An exposed phenylalanine, lying on a strand with a leucine and an isoleucine nearby, marked this site on a bacterial ribonuclease HI family protein. The binder was a nanobody, numbered here sequentially along its chain. All the structures and outcomes below were computed, and none was measured.

Target sequence: MHADGASRGNPGEAGGGAVISDSQGRTLKELKVYLGMASNNVAEYRAAILALEKALEMGAKRVNLFLDSELVVRQLRGEYRVREPHLKSLHQKAREVLNRFSQYSILRIPREENRRADQLANEAIDQKIKD

Starting nanobody: EVQLLESGGGLVQPGGSLRLSCAASGRTSNIYSMAWFRQAPGKERELVSEIFRGESPDYADSVKGRFTISRDNSKNTLYLQMNSLKPEDTAVYYCNAPDRQGGTPVAYWGQGTLVTVSS

This is the structural model for those sequences.
Amino acid sequence: MHADGASRGNPGEAGGGAVISDSQGRTLKELKVYLGMASNNVAEYRAAILALEKALEMGAKRVNLFLDSELVVRQLRGEYRVREPHLKSLHQKAREVLNRFSQYSILRIPREENRRADQLANEAIDQKIKD
Amino acid sequence: EVQLLESGGGLVQPGGSLRLSCAASGRTSNIYSMAWFRQAPGKERELVSEIFRGESPDYADSVKGRFTISRDNSKNTLYLQMNSLKPEDTAVYYCNAPDRQGGTPVAYWGQGTLVTVSS
Repeated sequence: MHADGASRGNPGEAGGGAVISDSQGRTLKELKVYLGMASNNVAEYRAAILALEKALEMGAKRVNLFLDSELVVRQLRGEYRVREPHLKSLHQKAREVLNRFSQYSILRIPREENRRADQLANEAIDQKIKD
Repeated sequence: EVQLLESGGGLVQPGGSLRLSCAASGRTSNIYSMAWFRQAPGKERELVSEIFRGESPDYADSVKGRFTISRDNSKNTLYLQMNSLKPEDTAVYYCNAPDRQGGTPVAYWGQGTLVTVSS
């Protein structure tokens, strides 16, 4: 599965997008959510948590999560320390959800390979703004 | 589809060396990174080292200075030179490469190769 957060400013109007797919790359579920005012890093974390929680709801035991934010990937892998308090709480939540899988991996992808998740995140923002 | 085959694992004494290989075959044209992960019994799978497109190699702190990752693009083969091995390095080592299926990222993993560092 892959996820992305979008923010129109840092902080700004934010959205989360995610694509849950099977091992053959077939799309099982697309998710989008308006996140309100958030920083880029908060949006990315919240999009990741959304995807992970949905995958658990769908009965997944093993997950590969693709993200294009190097900071968030390294923090979720335990490679970088999380210092900011609201990121720390999101990081803790994400780790709690991850521990419910029998196996997981956090994988980095180039931004150009994460286009659908980015599109979903921006659609969530655009739909909210248009009224 | 990409297929990954690891080799080079084995039993070695502390302070010894091993060289792991991961041969990638199949449709490899869009590989943007290759990585080594490892998993010891009862522990989470952790990144050991990664080569990401356009960037210098990256290493877990626990292996910096002892392990060297390299890639032979002409053979689509990833190597991990492991020197000064410690008992804490005992794990199954997995090769990982991402791919695309219908525009969706997927992860391919090798079967793993066991490295045991013991007296």

That phenylalanine, target F66, lay under CDR3 residues P98, P105 and A107. Binder Y32 and F52 rested against target I109 and P110, while framework F37 and W109 covered target L107. Around them, binder E44, D58 and R100 formed salt bridges with target R95, R74 and E113, respectively. Each mutant was compared with the parent sequence, meaning the best design up to that point.

The first mutant carried P98I, at a CDR3 proline that leaned only on target F66. In the prediction, it appeared beneficial to binding. The isoleucine kept that contact and also reached target L107 and I109, so the larger branched side chain probably filled the hydrophobic patch more completely. P98I joined the parent sequence.

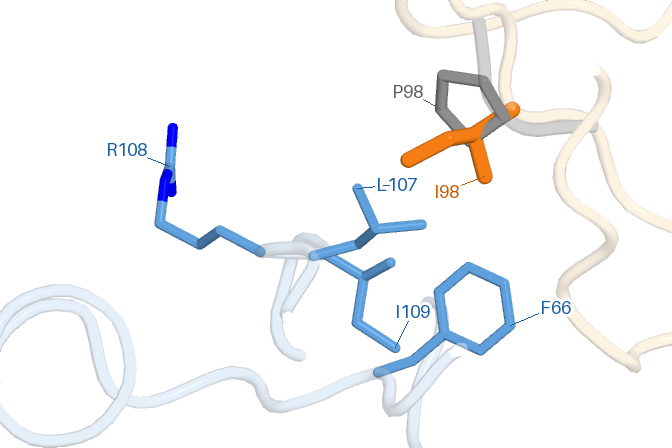
P98I beside target F66, L107 and I109, with the old side chain gray, the new one orange and target residues blue. In every panel, a dashed line is a polar contact in that particular model; the description keeps to bonds found in a majority of the models.

Next came Y32R with N96D. The CDR1 tyrosine had spanned target I109, P110 and E113, and N96 in CDR3 had just grazed target L107. Computed against the parent sequence, the outcome was negative for binding. R32 formed a salt bridge with target E113 but left the two nonpolar residues, and binder R100 lost its own bridge to that glutamate. D96 remained marginal. Trading packing for a competing charge may have hurt, though neither mutation was tested alone.

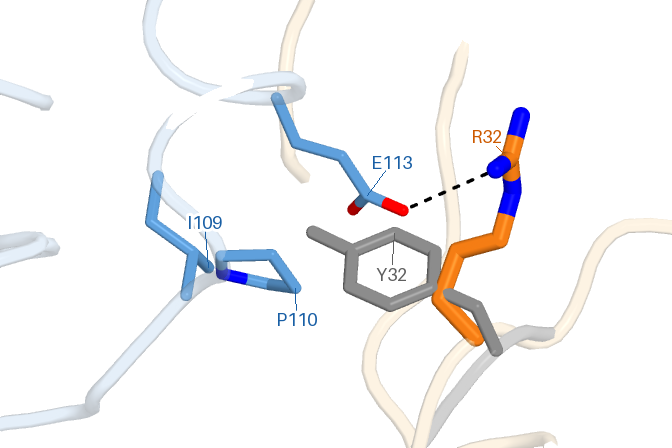
Y32R with target I109, P110 and E113.

P105A replaced the CDR3 proline nestled among target H2, F66 and I109. The model indicated that it likely disfavored complex formation by a wide margin. Alanine held on to F66 alone, and binder Y32 and I98 both slipped off target I109. The ring presumably supplied packing surface while holding the loop in a shape that suited its neighbors.

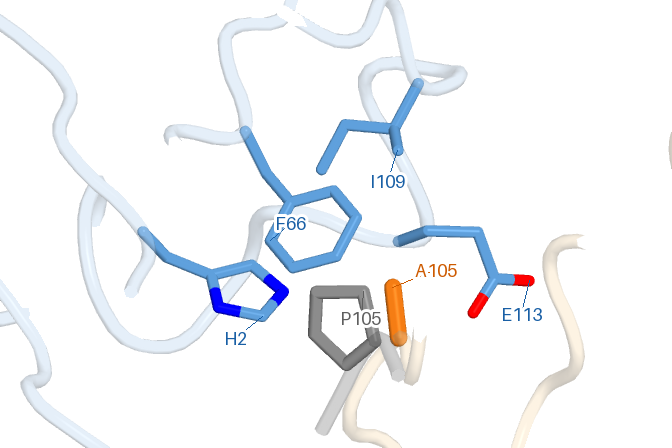
P105A among target H2, F66, I109 and E113.

Y32K put a lysine in place of the tyrosine lying across target I109, P110 and E113. It appeared detrimental to predicted binding. The lysine touched only E113, with no salt bridge, which suggested that a flexible cation was a poor substitute for a flat ring on this target loop.

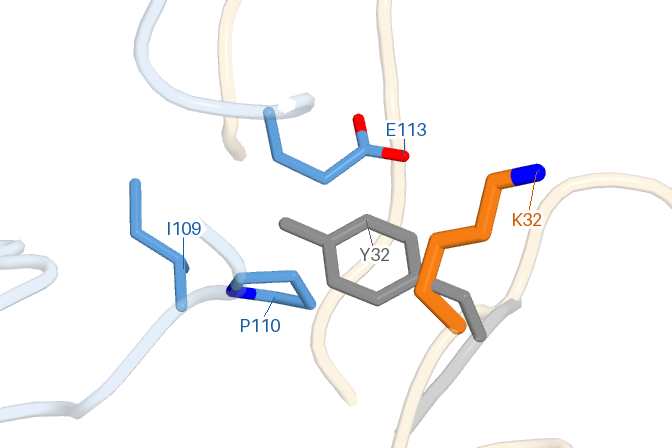
Y32K next to target I109, P110 and E113.

V106Q changed a CDR3 valine that only brushed target S23, Q24, G25 and F66. The computed outcome was strongly negative for binding. Glutamine made similarly faint contacts, adding target D22, while binder I98 lost target I109. Those small shifts did not readily explain so large a drop, although the beta-branched valine may have helped set the loop's conformation.

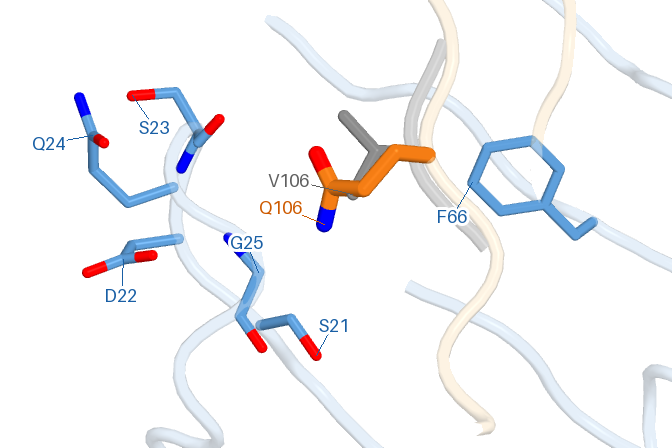
V106Q near target S21 through G25 and F66.

Y32L was then paired with A107G, altering the tyrosine on target I109, P110 and E113 and the CDR3 alanine on target F66. As modelled, the pair likely disfavored complex formation. Leucine retained only E113, and glycine barely reached target N64 and F66. Both positions gave up packing, so either could have been responsible.

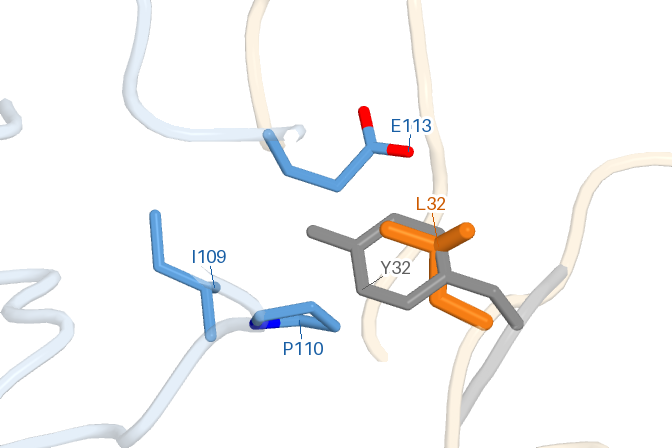
Y32L alongside target I109, P110 and E113.

N96Y placed an aromatic ring where the asparagine had skimmed target L107. It appeared highly detrimental to predicted binding. The tyrosine did pack against L107, but binder I98 lost that same residue, Y32 lost target I109, and W109 lost its hydrogen bond to target N64. The bulky ring seemed to win its contact by displacing others.

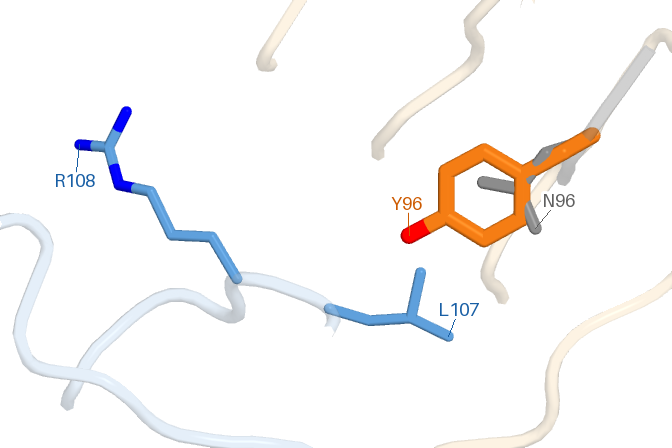
N96Y with target L107 and R108.

G102R added a side chain at a CDR3 glycine that had no consistent target contact. Against the parent sequence, the computed result was positive for binding. The arginine hydrogen bonded to the backbone of target Q24 and lay along G25 and R26, while binder T104 picked up target H2. Engaging this target loop apparently outweighed the nearby positive charge of its R26. G102R was carried forward with P98I.

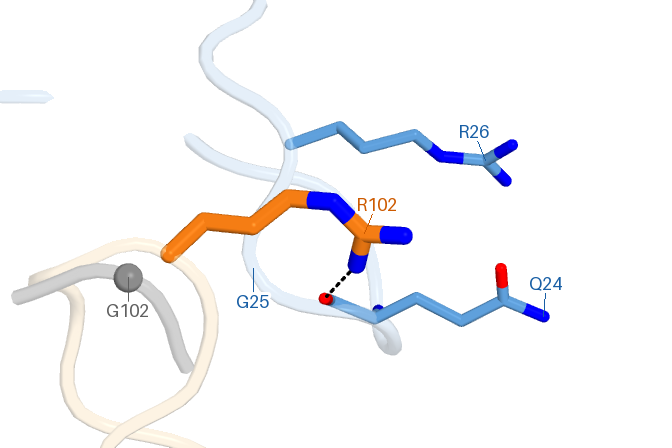
G102R beside target Q24, G25 and R26.

Y32Q and F52I changed two aromatics at once, the tyrosine on target I109, P110 and E113 and the CDR2 phenylalanine then resting on target R108 and P110. Together they likely disfavored complex formation, with a large predicted loss. I52 kept both partners, but Q32 kept only E113, and binder R102 lost its hold on target Q24 and R26. Losing the tyrosine's packing was again a plausible cause, though the share due to F52I could not be separated.

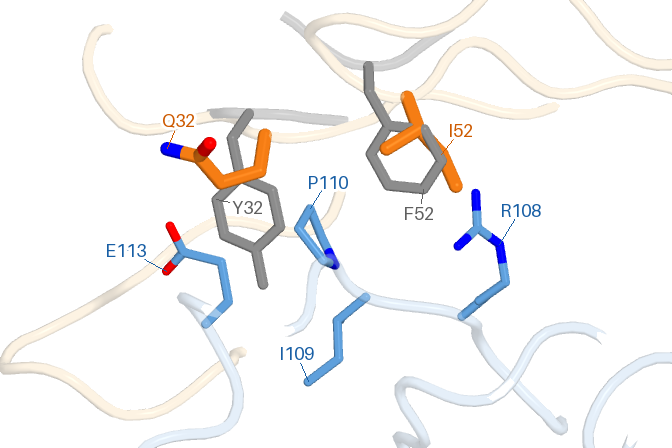
F52I and Y32Q with target R108, I109, P110 and E113.

Another mutant combined I98V with T104P. I98 had covered target F66, L107 and I109, while T104 had touched target H2 and hydrogen bonded to the backbone of target G25. The combination appeared very detrimental to modelled binding. Valine reached only F66. Proline added a contact with target S21 but could not donate the hydrogen bond, and binder R102 came away from target Q24 and R26. Thinner packing and a lost loop anchor may both have contributed.

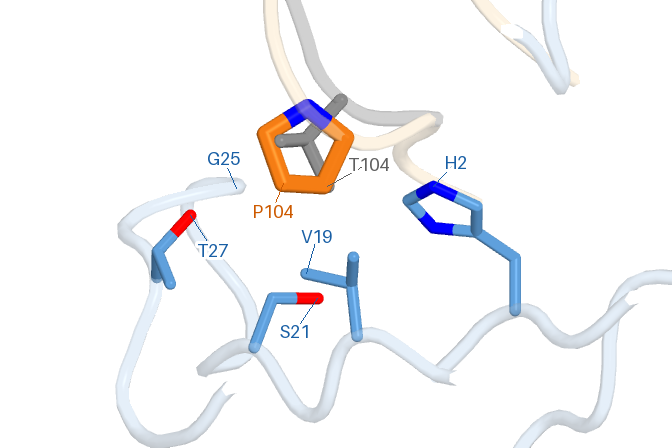
T104P near target H2, S21 and G25.

I98Y and A107G followed, at the isoleucine on target F66, L107 and I109 and the alanine on target N64 and F66. The computed outcome was sharply negative for binding. No reliable pose emerged, so there were no new contacts to interpret. Tyrosine might have been too large for the patch, but that remained a guess.

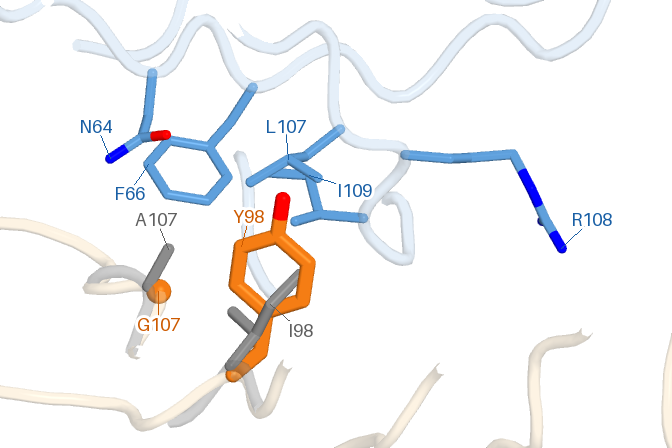
I98Y and A107G laid onto the parent sequence's pose, with target N64, F66, L107 and I109.

E50D with P105Q shortened a CDR2 glutamate that formed a salt bridge with target R108, and replaced the proline on target H2, F66 and I109. By prediction, this mutant likely disfavored complex formation to a large degree. D50 had no stable contact. Q105 gained hydrogen bonds to target H2 and E113, yet it left target I109, as did binder Y32 and I98. The resemblance to P105A suggested that new polar bonds could not replace the proline's packing and shape.

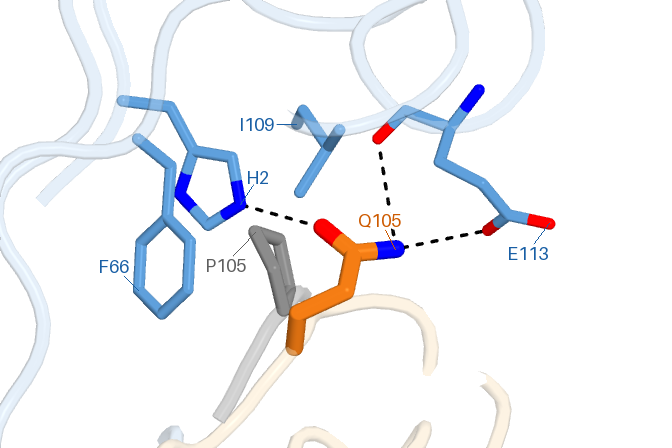
P105Q among target H2, F66, I109 and E113.

E50D was also tried with F52H, changing the glutamate paired with target R108 and the phenylalanine on target R108 and P110. This pair appeared beneficial to predicted binding. D50 again lost the salt bridge, while H52 gave up P110 but both packed against R108 and hydrogen bonded to it. A polar ring may have suited that arginine better, perhaps helped by a shorter neighbor, but neither mutation was isolated. Both entered the parent sequence.

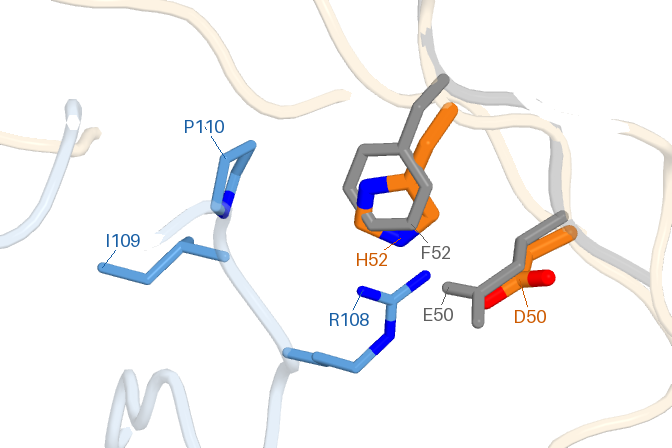
F52H and E50D beside target R108, I109 and P110.

Q101R and P105A altered a CDR3 glutamine at the fringe of target Q24 and G25, along with the proline on target H2, F66 and I109. Computed against the updated parent sequence, the outcome was strongly negative for binding. R101 hardly touched the target. A105 made a backbone hydrogen bond to H2 but packed only against F66, and binder T104 and A107 lost target H2 and N64, respectively. Given its earlier result alone, P105A was the likelier cause.

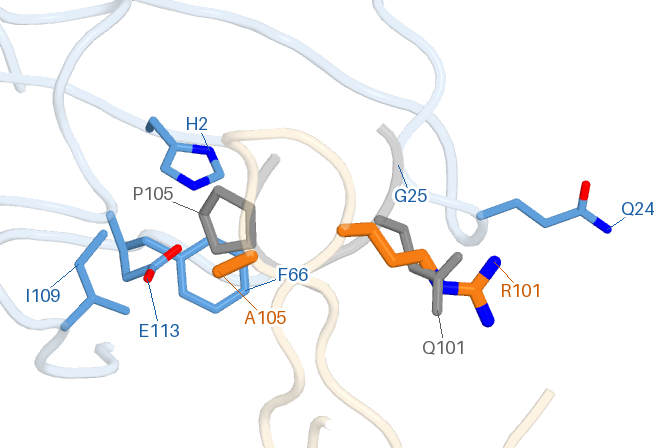
P105A and Q101R with target H2, Q24, G25, F66 and I109.

E55D with R102F changed a CDR2 glutamate bridged to target R108 and the arginine that engaged target Q24 and R26. In the model, this likely disfavored complex formation. D55 lost steady contact, and F102 stayed on R26 without the hydrogen bond to the Q24 backbone. Relieving the like-charge pairing apparently did not make up for the lost polar interactions.

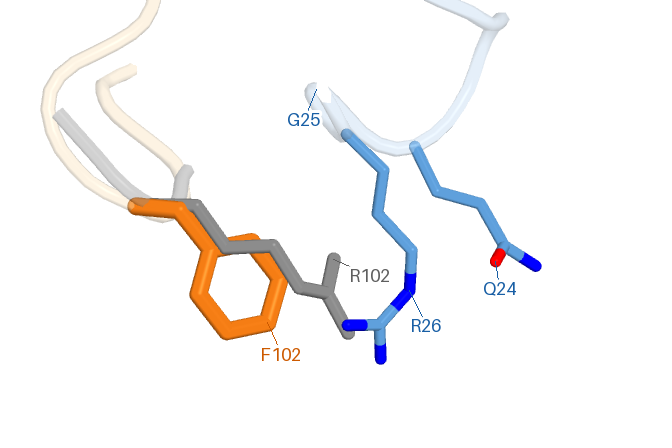
R102F next to target Q24, G25 and R26.

The best design overall carried E50D, F52H, P98I and G102R. It was predicted to bind far better than the starting nanobody, with a confidently modelled interface.

Final sequence: EVQLLESGGGLVQPGGSLRLSCAASGRTSNIYSMAWFRQAPGKERELVSDIHRGESPDYADSVKGRFTISRDNSKNTLYLQMNSLKPEDTAVYYCNAIDRQRGTPVAYWGQGTLVTVSS

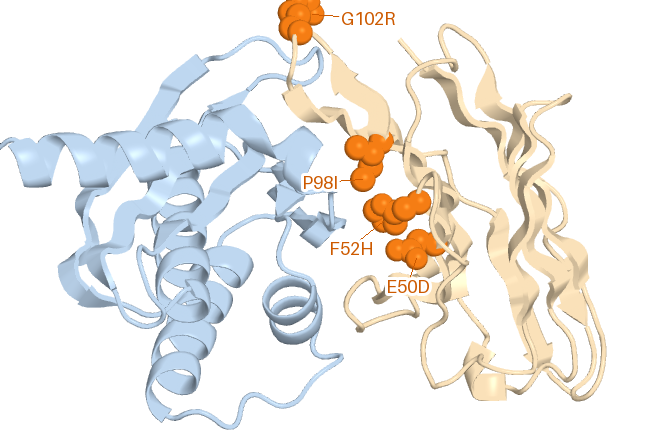
The final complex, with the target pale blue, the binder pale orange and side chains that differ from the start as orange spheres.

For this target, the predictions favored close nonpolar packing over its F66, L107 and I109. On the binder, that meant isoleucine at 98 and proline at 105, supported by A107, F37 and W109, with a tyrosine at 32 to span target I109, P110 and E113. At the edges they favored polar side chains with enough reach: binder R102 and T104 for the backbone of target Q24 and G25, and binder H52 (in the company of D50) and E55 for target R108.

The predictions went against replacing binder P105 or Y32, putting a bulky ring at 96 and swapping V106 for glutamine. Mutants that resized I98, put proline at 104, stripped A107 to glycine or shortened E55 also fared worse, though those mutations were only seen in pairs. New contacts generally did not pay when they cost the binder its packing on target I109.